Biochemist: The target is a heavy-metal-associated domain-containing protein from Campylobacterales.

Target sequence: MTYIYEIQNIRCGGCANTITKELLKIFESVSVDVESKKVTVELKNEDEIAKGSEALKKLGYPLIDEDSGLIDKAKSFVSCAVGKFD

Starting minibinder: SIDEEEFDEFLDEMDELLDRAERDEELREEFIRVLGDDIFQLARFILENGDDGEMTEEEFEEFIEEMMEKFKEFLERLQ

Here is the predicted structure of the unmutated complex.
């Protein structure tokens, strides 16, 4: 089952690499579109939707309808930098 | 506490630097040498412990402030 998250704070390909790496621990396939700010996943069941959104928020990429603060922005920067250079 | 406007400017400058570092191997190596350990330490905190792990929100902000100072020094060396 395909599900799409719309997120904020994503700016570059490094973010995509980090999101992909971490969400593959939960989902069988992950695709990230930086320009549209969408993360597409293949779910096993609908209970996993909340796991994905929690993981994205932890990395600093809350959903577009969630509040984003300075801590979330700092997390997204760190996630992006790691994805570019690790 | 961190000034939100100053932090937004810091993030913009860091995004530009990371973009340049993707295209410039020497800049990337120097960036990793100066800031790499700090960035990877924060990444480990985020990935393994989250917000309620070993680092409090206040400790996270202090670490970010120190990183911003290192970044400003790094930029001065480039010019």
């Amino acid at each position: 089952m395909t599900y799409i998250y719309e997120i904020q704070n994503i700016r570059c390909g490094g973010c995509a690499n980090t999101i992909t790496k971490e969400l593959l621990k939960i989902f069988e396939s992950v695709s990230v579109d930086v320009e549209s700010k969408k993360v597409t996943v293949e779910l096993k069941n609908e209970d996993e939707i909340a796991k994905g959104s929690e993981a994205l928020k932890k990395l600093g990429y809350p959903l577009i309808d969630e509040d984003s603060g300075l801590i979330d922005k700092a997390k997204s920067f760190v996630s992006c930098a790691v994805g570019k250079f690790d | 506490s961190i000034d939100e406007e100053e932090f937004d400017e810091f993030l913009d400058e860091m995004d530009e630097l990371l973009d340049r570092a993707e295209r410039d191997e020497e800049l990337r190596e120097e960036f990793i040498r100066v800031l790499g350990d700090d960035i990877f330490q924060l990444a480990r905190f985020i990935l393994e412990n989250g917000d309620d792990g070993e680092m409090t929100e206040e400790e996270f902000e202090e670490f970010i402030e120190e990183m911003m100072e290192k970044f400003k020094e790094f930029l001065e060396r480039l010019q």

Structural biologist: All structures and outcomes here are computed predictions, not measurements.

Biochemist: What happens with binder mutations G50->F and M67->A?

Structural biologist: The predicted effect is neutral, so the starting sequence remains the working design. G50, in a loop, only grazes target K58, as M67 in helix 3 does target F77. Neither replacement makes lasting contact.

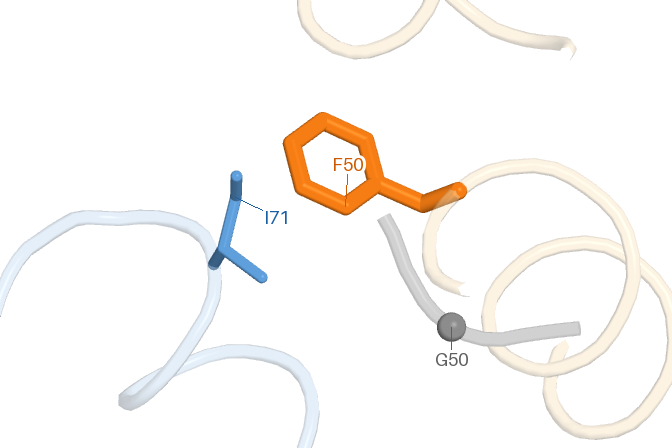
G50->F and target I71, with the old binder overlaid on the new pose, the old residue gray, the new orange and the target blue. In every panel, a dashed line is a polar contact in that particular model; the text counts only contacts that most of the models share.

Biochemist: And L18->M with E57->D?

Structural biologist: The modelled interaction gets stronger, and both are kept. In helix 1, methionine meets the same target residues as leucine, F77, A81, K84 and F85, perhaps fitting them more flexibly. In helix 3, D57 newly brushes target I71, so either mutation could contribute.

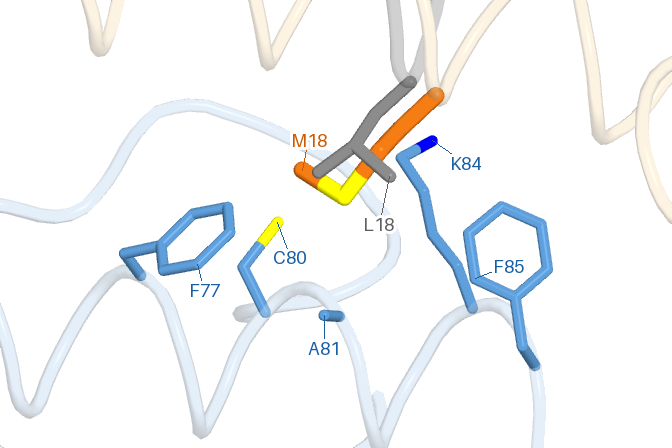
L18->M with target F77, A81, K84 and F85.

Biochemist: How about E4->K and D51->E?

Structural biologist: They are predicted to be harmless, but aren't adopted. E4, in helix 1, merely skims target L70 and K73, and lysine skims L70. Loop position 51 stays unengaged.

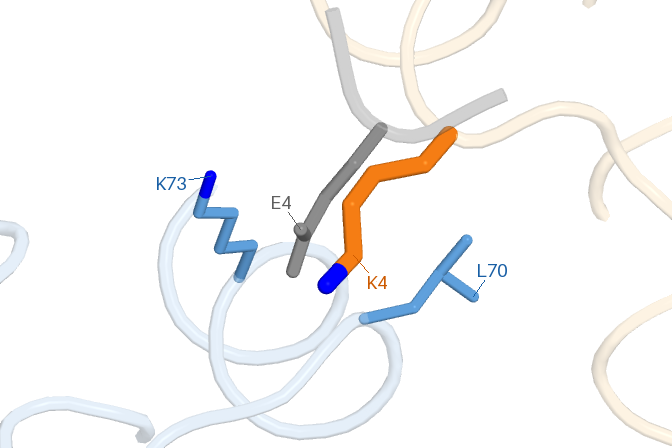
E4->K with target L70 and K73.

Biochemist: What about E4->A with E22->D?

Structural biologist: This candidate scores about level with the working design, which stands. Alanine gives up only faint contacts, and the shorter acid at binder position 22, in helix 1, preserves the salt bridge to target K84.

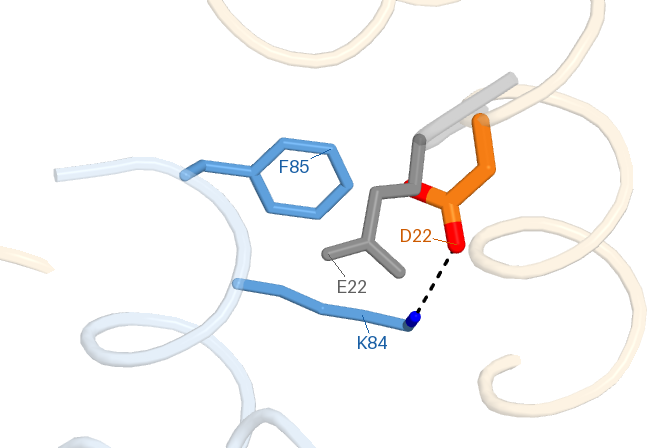
Binder E22->D with target K84 and F85.

Biochemist: And L11->V with F60->L?

Structural biologist: The prediction hardly moves, and neither is retained. In helix 1, valine keeps leucine's contact with target F77 and adds R11. In helix 3, L60 holds target I71 but loses A74. A gain and a loss might cancel.

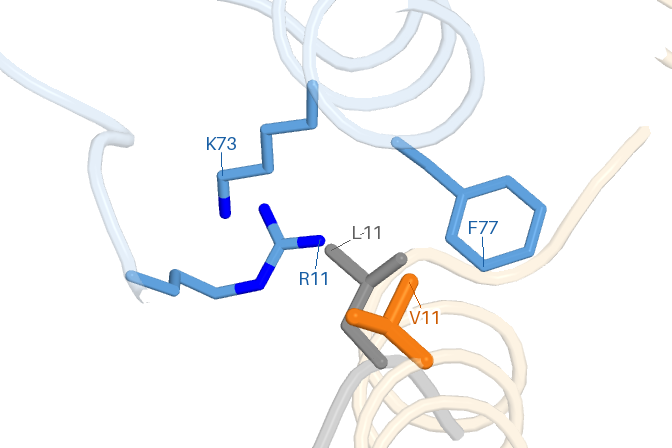
L11->V with target R11, K73 and F77.

Biochemist: What do E4->Q, R28->V and I32->A do?

Structural biologist: The predicted effect is strongly negative, and the binder cannot be placed reliably. In the working design, R28 and I32 of helix 2 lie against target F85. Shrinking them seems a likelier cause than altering the peripheral E4.

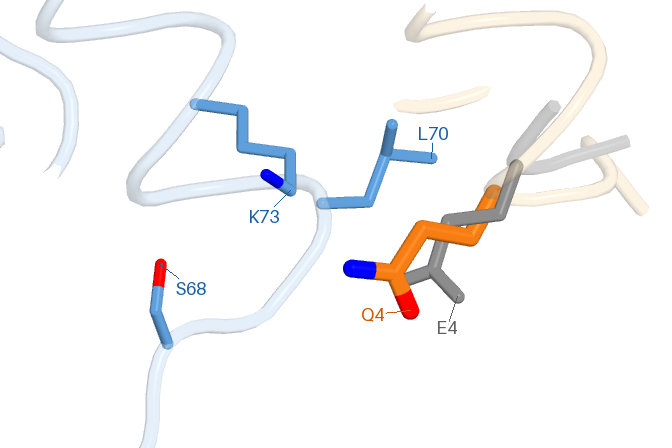
E4->Q with target S68, L70 and K73.

Biochemist: How do M18->E and I32->S fare?

Structural biologist: The modelled interaction gets weaker. Glutamate forms a salt bridge with target K84 but surrenders methionine's packing against F77, A81 and F85, while serine scarcely reaches F85. The charge pair apparently cannot replace that hydrophobic cover.

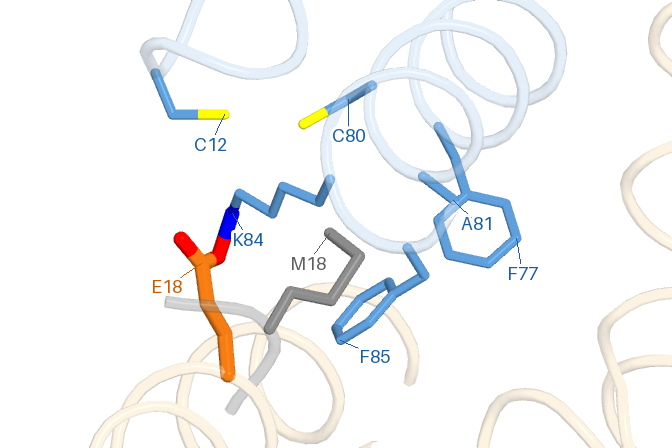
M18->E with target F77, A81, K84 and F85.

Biochemist: And D8->H, M14->V and I39->V?

Structural biologist: That candidate scores below the working design. In helix 1, H8 touches target K73 without aspartate's salt bridge, while position 14 still meets target F77. In helix 2, V39 loses target A81 and only grazes V78. Either loss could matter.

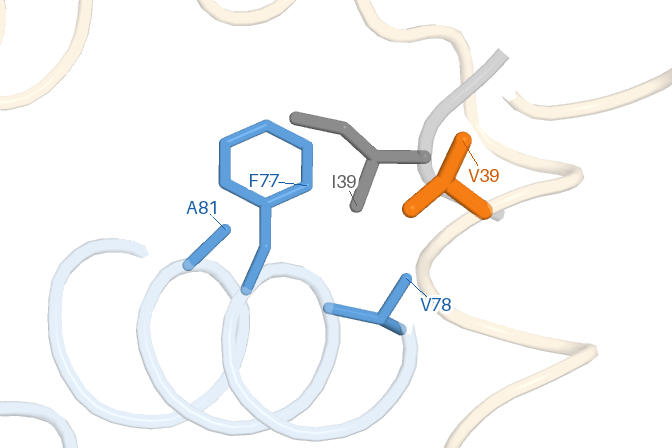
I39->V with target F77, V78 and A81.

Biochemist: What about F31->M with A43->V?

Structural biologist: This helix 2 pair is predicted to be harmful. Valine firms up alanine's faint contact with target V78, but M31 abandons target F85, and binder I39 loses target A81. Removing an aromatic partner from F85 may outweigh the gain.

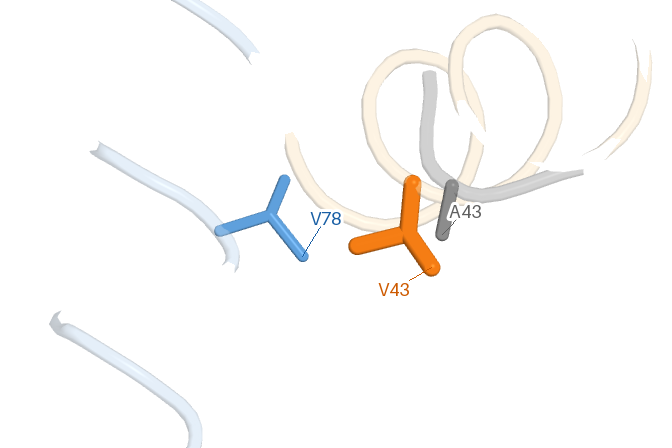
A43->V and target V78, with the old binder overlaid on the new pose.

Biochemist: And M18->K with D57->N?

Structural biologist: The predicted effect is negative, with no dependable pose to inspect. D57 has little contact to lose, so I suspect the charge replacing methionine beside the target's nonpolar F77, A81 and F85.

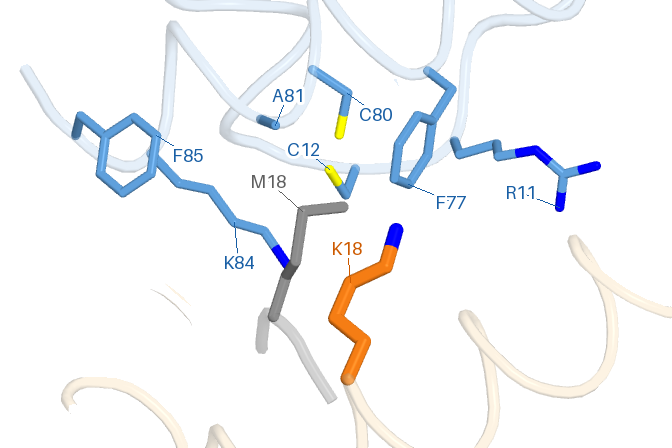
M18->K with target F77, A81, K84 and F85.

Biochemist: What does L11->V do alongside E61->L?

Structural biologist: The pair scores above the working design and is carried forward. V11 retains target F77, while L61 in helix 3 settles against target L70 and I71, where glutamate has no stable contact. That hydrophobic gain is a plausible cause, though neither mutation is tested alone.

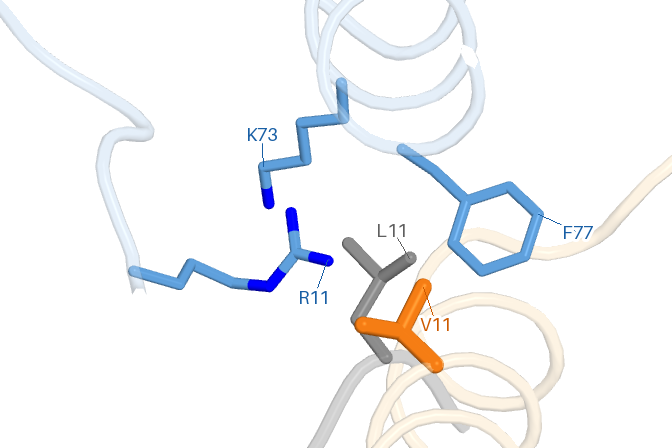
L11->V with target R11, K73 and F77.

Biochemist: How about L42->M, F45->A and I64->M?

Structural biologist: Together they are predicted to be helpful, and all join the working design. In helix 2, position 42 keeps target V78 and position 45 remains unengaged. In helix 3, M64 keeps target A74 and adds F77, perhaps through its longer reach. Binder F60 also gains target V78.

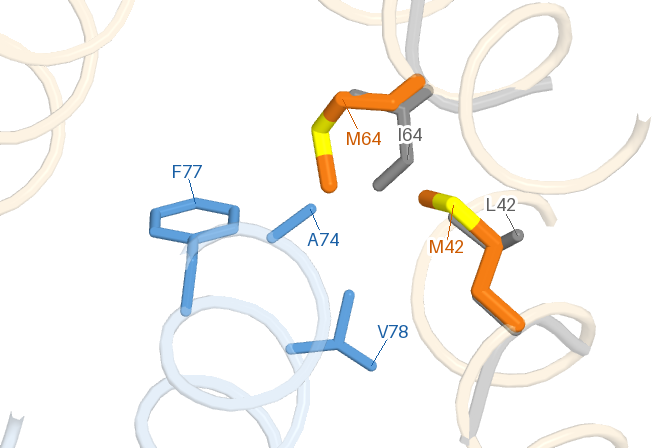
I64->M and L42->M with target A74, F77 and V78.

Biochemist: And V11->I with D15->A?

Structural biologist: The modelled interaction gets much weaker. Isoleucine touches target R11 and F77 as valine does, but alanine removes helix 1's salt bridge from D15 to R11. Binder D12 takes over that pairing, apparently without compensating, though isoleucine's extra bulk could also hurt.

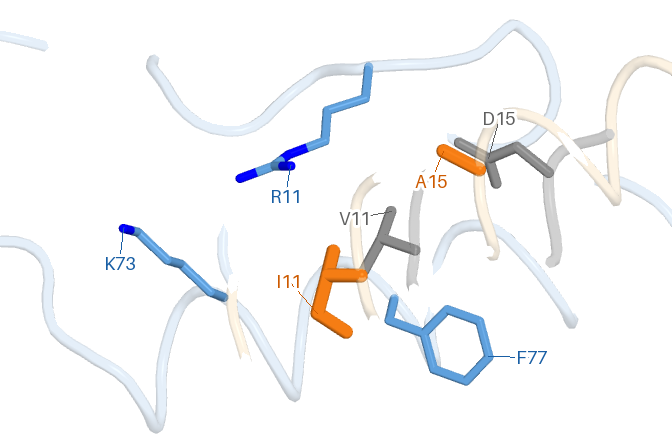
V11->I and D15->A with target R11, K73 and F77.

Biochemist: What comes of E4->W, D19->N and F60->I?

Structural biologist: The candidate scores far below the working design. Tryptophan trades E4's current salt bridge to target K73 for packing, and N19 in helix 1 reduces a salt bridge with target K84 to a hydrogen bond. I60 keeps target I71 but loses A74, K75 and V78. The cost may be shared.

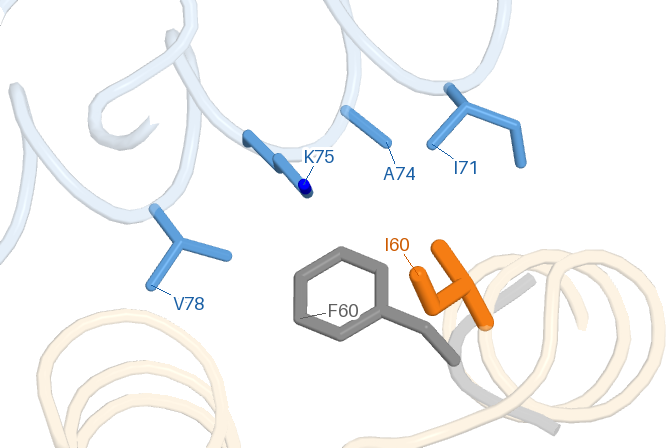
F60->I with target I71, A74, K75 and V78.

Biochemist: And F7->K, M18->G and L47->F?

Structural biologist: They are predicted to be very harmful, leaving the pose uncertain. In the working design, F7 in helix 1 covers target L70, K73 and A74, M18 covers target A81, K84 and F85, and L47 in helix 2 meets the target's E22 and K58. Losing hydrophobic side chains at 7 and 18 probably hurts.

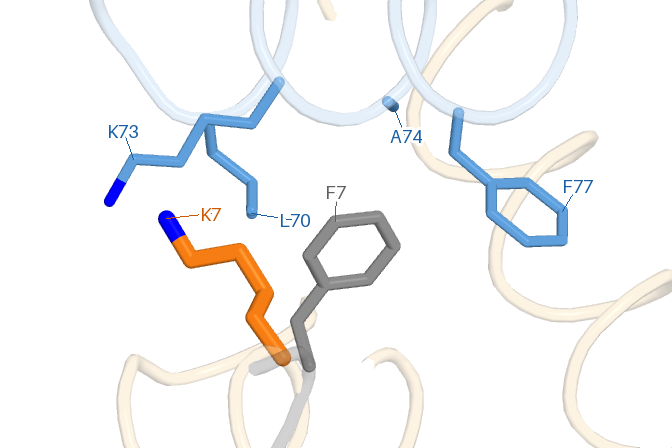
F7->K and target L70, K73, A74 and F77, with the candidate overlaid on the earlier pose.

Biochemist: What about F7->L with L61->Q?

Structural biologist: The modelled interaction becomes far weaker. L7 retains target L70 but not K73 or A74, and polar Q61 leaves target L70 and hardly reaches I71. Both thin the cover over one patch, which may explain the large drop.

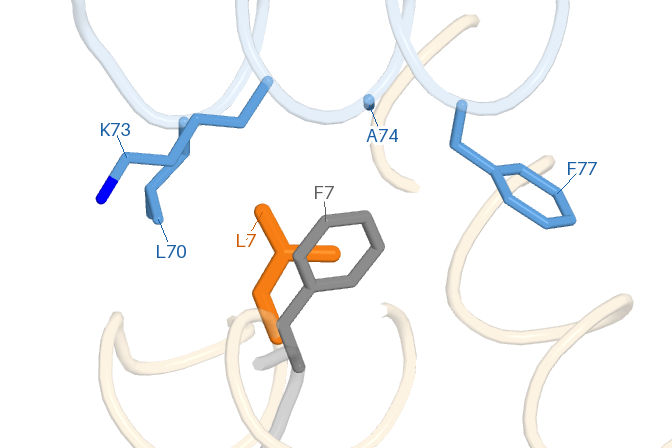
F7->L with target L70, K73, A74 and F77.

Biochemist: And F7->M, D52->E and F71->H?

Structural biologist: The predicted effect is positive, and all are kept. Unlike leucine, methionine preserves phenylalanine's contacts with target L70, K73 and A74, and binder D8 regains its salt bridge to K73. Binder positions 52, in a loop, and 71, in helix 3, make no lasting contact before or after. Other contacts are lost, so the source of the gain is unclear.

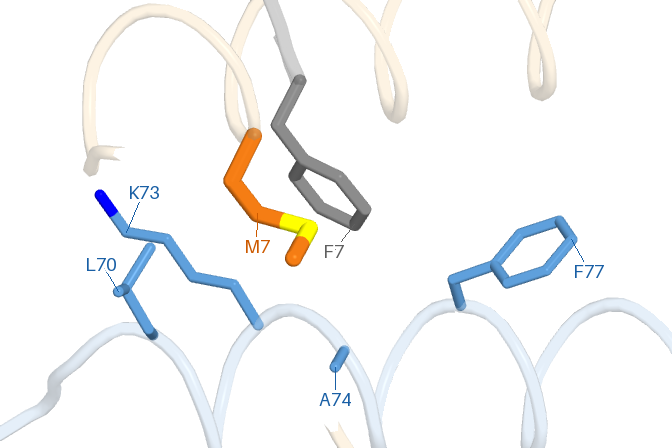
F7->M with target L70, K73, A74 and F77.

Biochemist: Which design comes out best overall?

Structural biologist: That last candidate, which scores far above the start and has a confidently predicted interface. It carries F7->M, L11->V, L18->M, L42->M, F45->A, D52->E, E57->D, E61->L, I64->M and F71->H.

Final sequence: SIDEEEMDEFVDEMDELMDRAERDEELREEFIRVLGDDIFQMARAILENGDEGEMTDEEFLEFMEEMMEKHKEFLERLQ

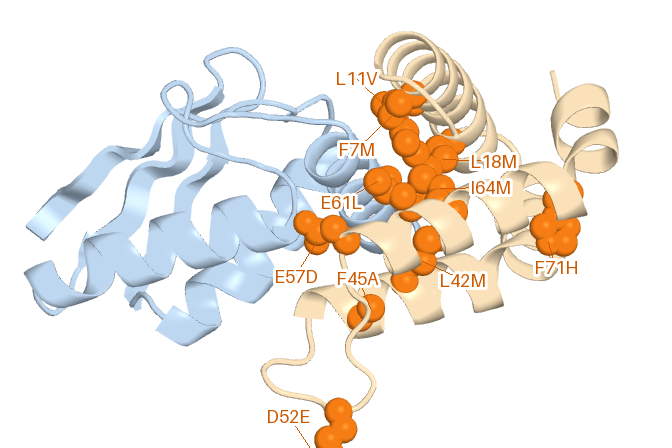
The final complex, with the target pale blue, the binder pale orange and side chains changed from the start as orange spheres.

Biochemist: So what does this target want from a binder?

Structural biologist: The predictions favor hydrophobic cover along the target's helical stretch from L70 to F85. Binder M7, F60 and L61 cover the L70, I71 and A74 end. Binder M14, M42, I46 and M64 meet target F77 or V78, while binder M18, F31 and I32, with R28, gather around target F85. Flexible methionine appears to suit positions 7, 18 and 64, and an aromatic ring 31 and 60, although leucine at 60 is tolerated alongside L11->V.

They also favor flanking acids: binder D8, D15, E22 and D57 pair with target K73, R11, K84 and K75, respectively. They disfavor charge at binder positions 7 or 18, smaller side chains around target F85, a polar residue at 61 and removal of D15. Since every candidate combines mutations, each single-position preference remains an inference.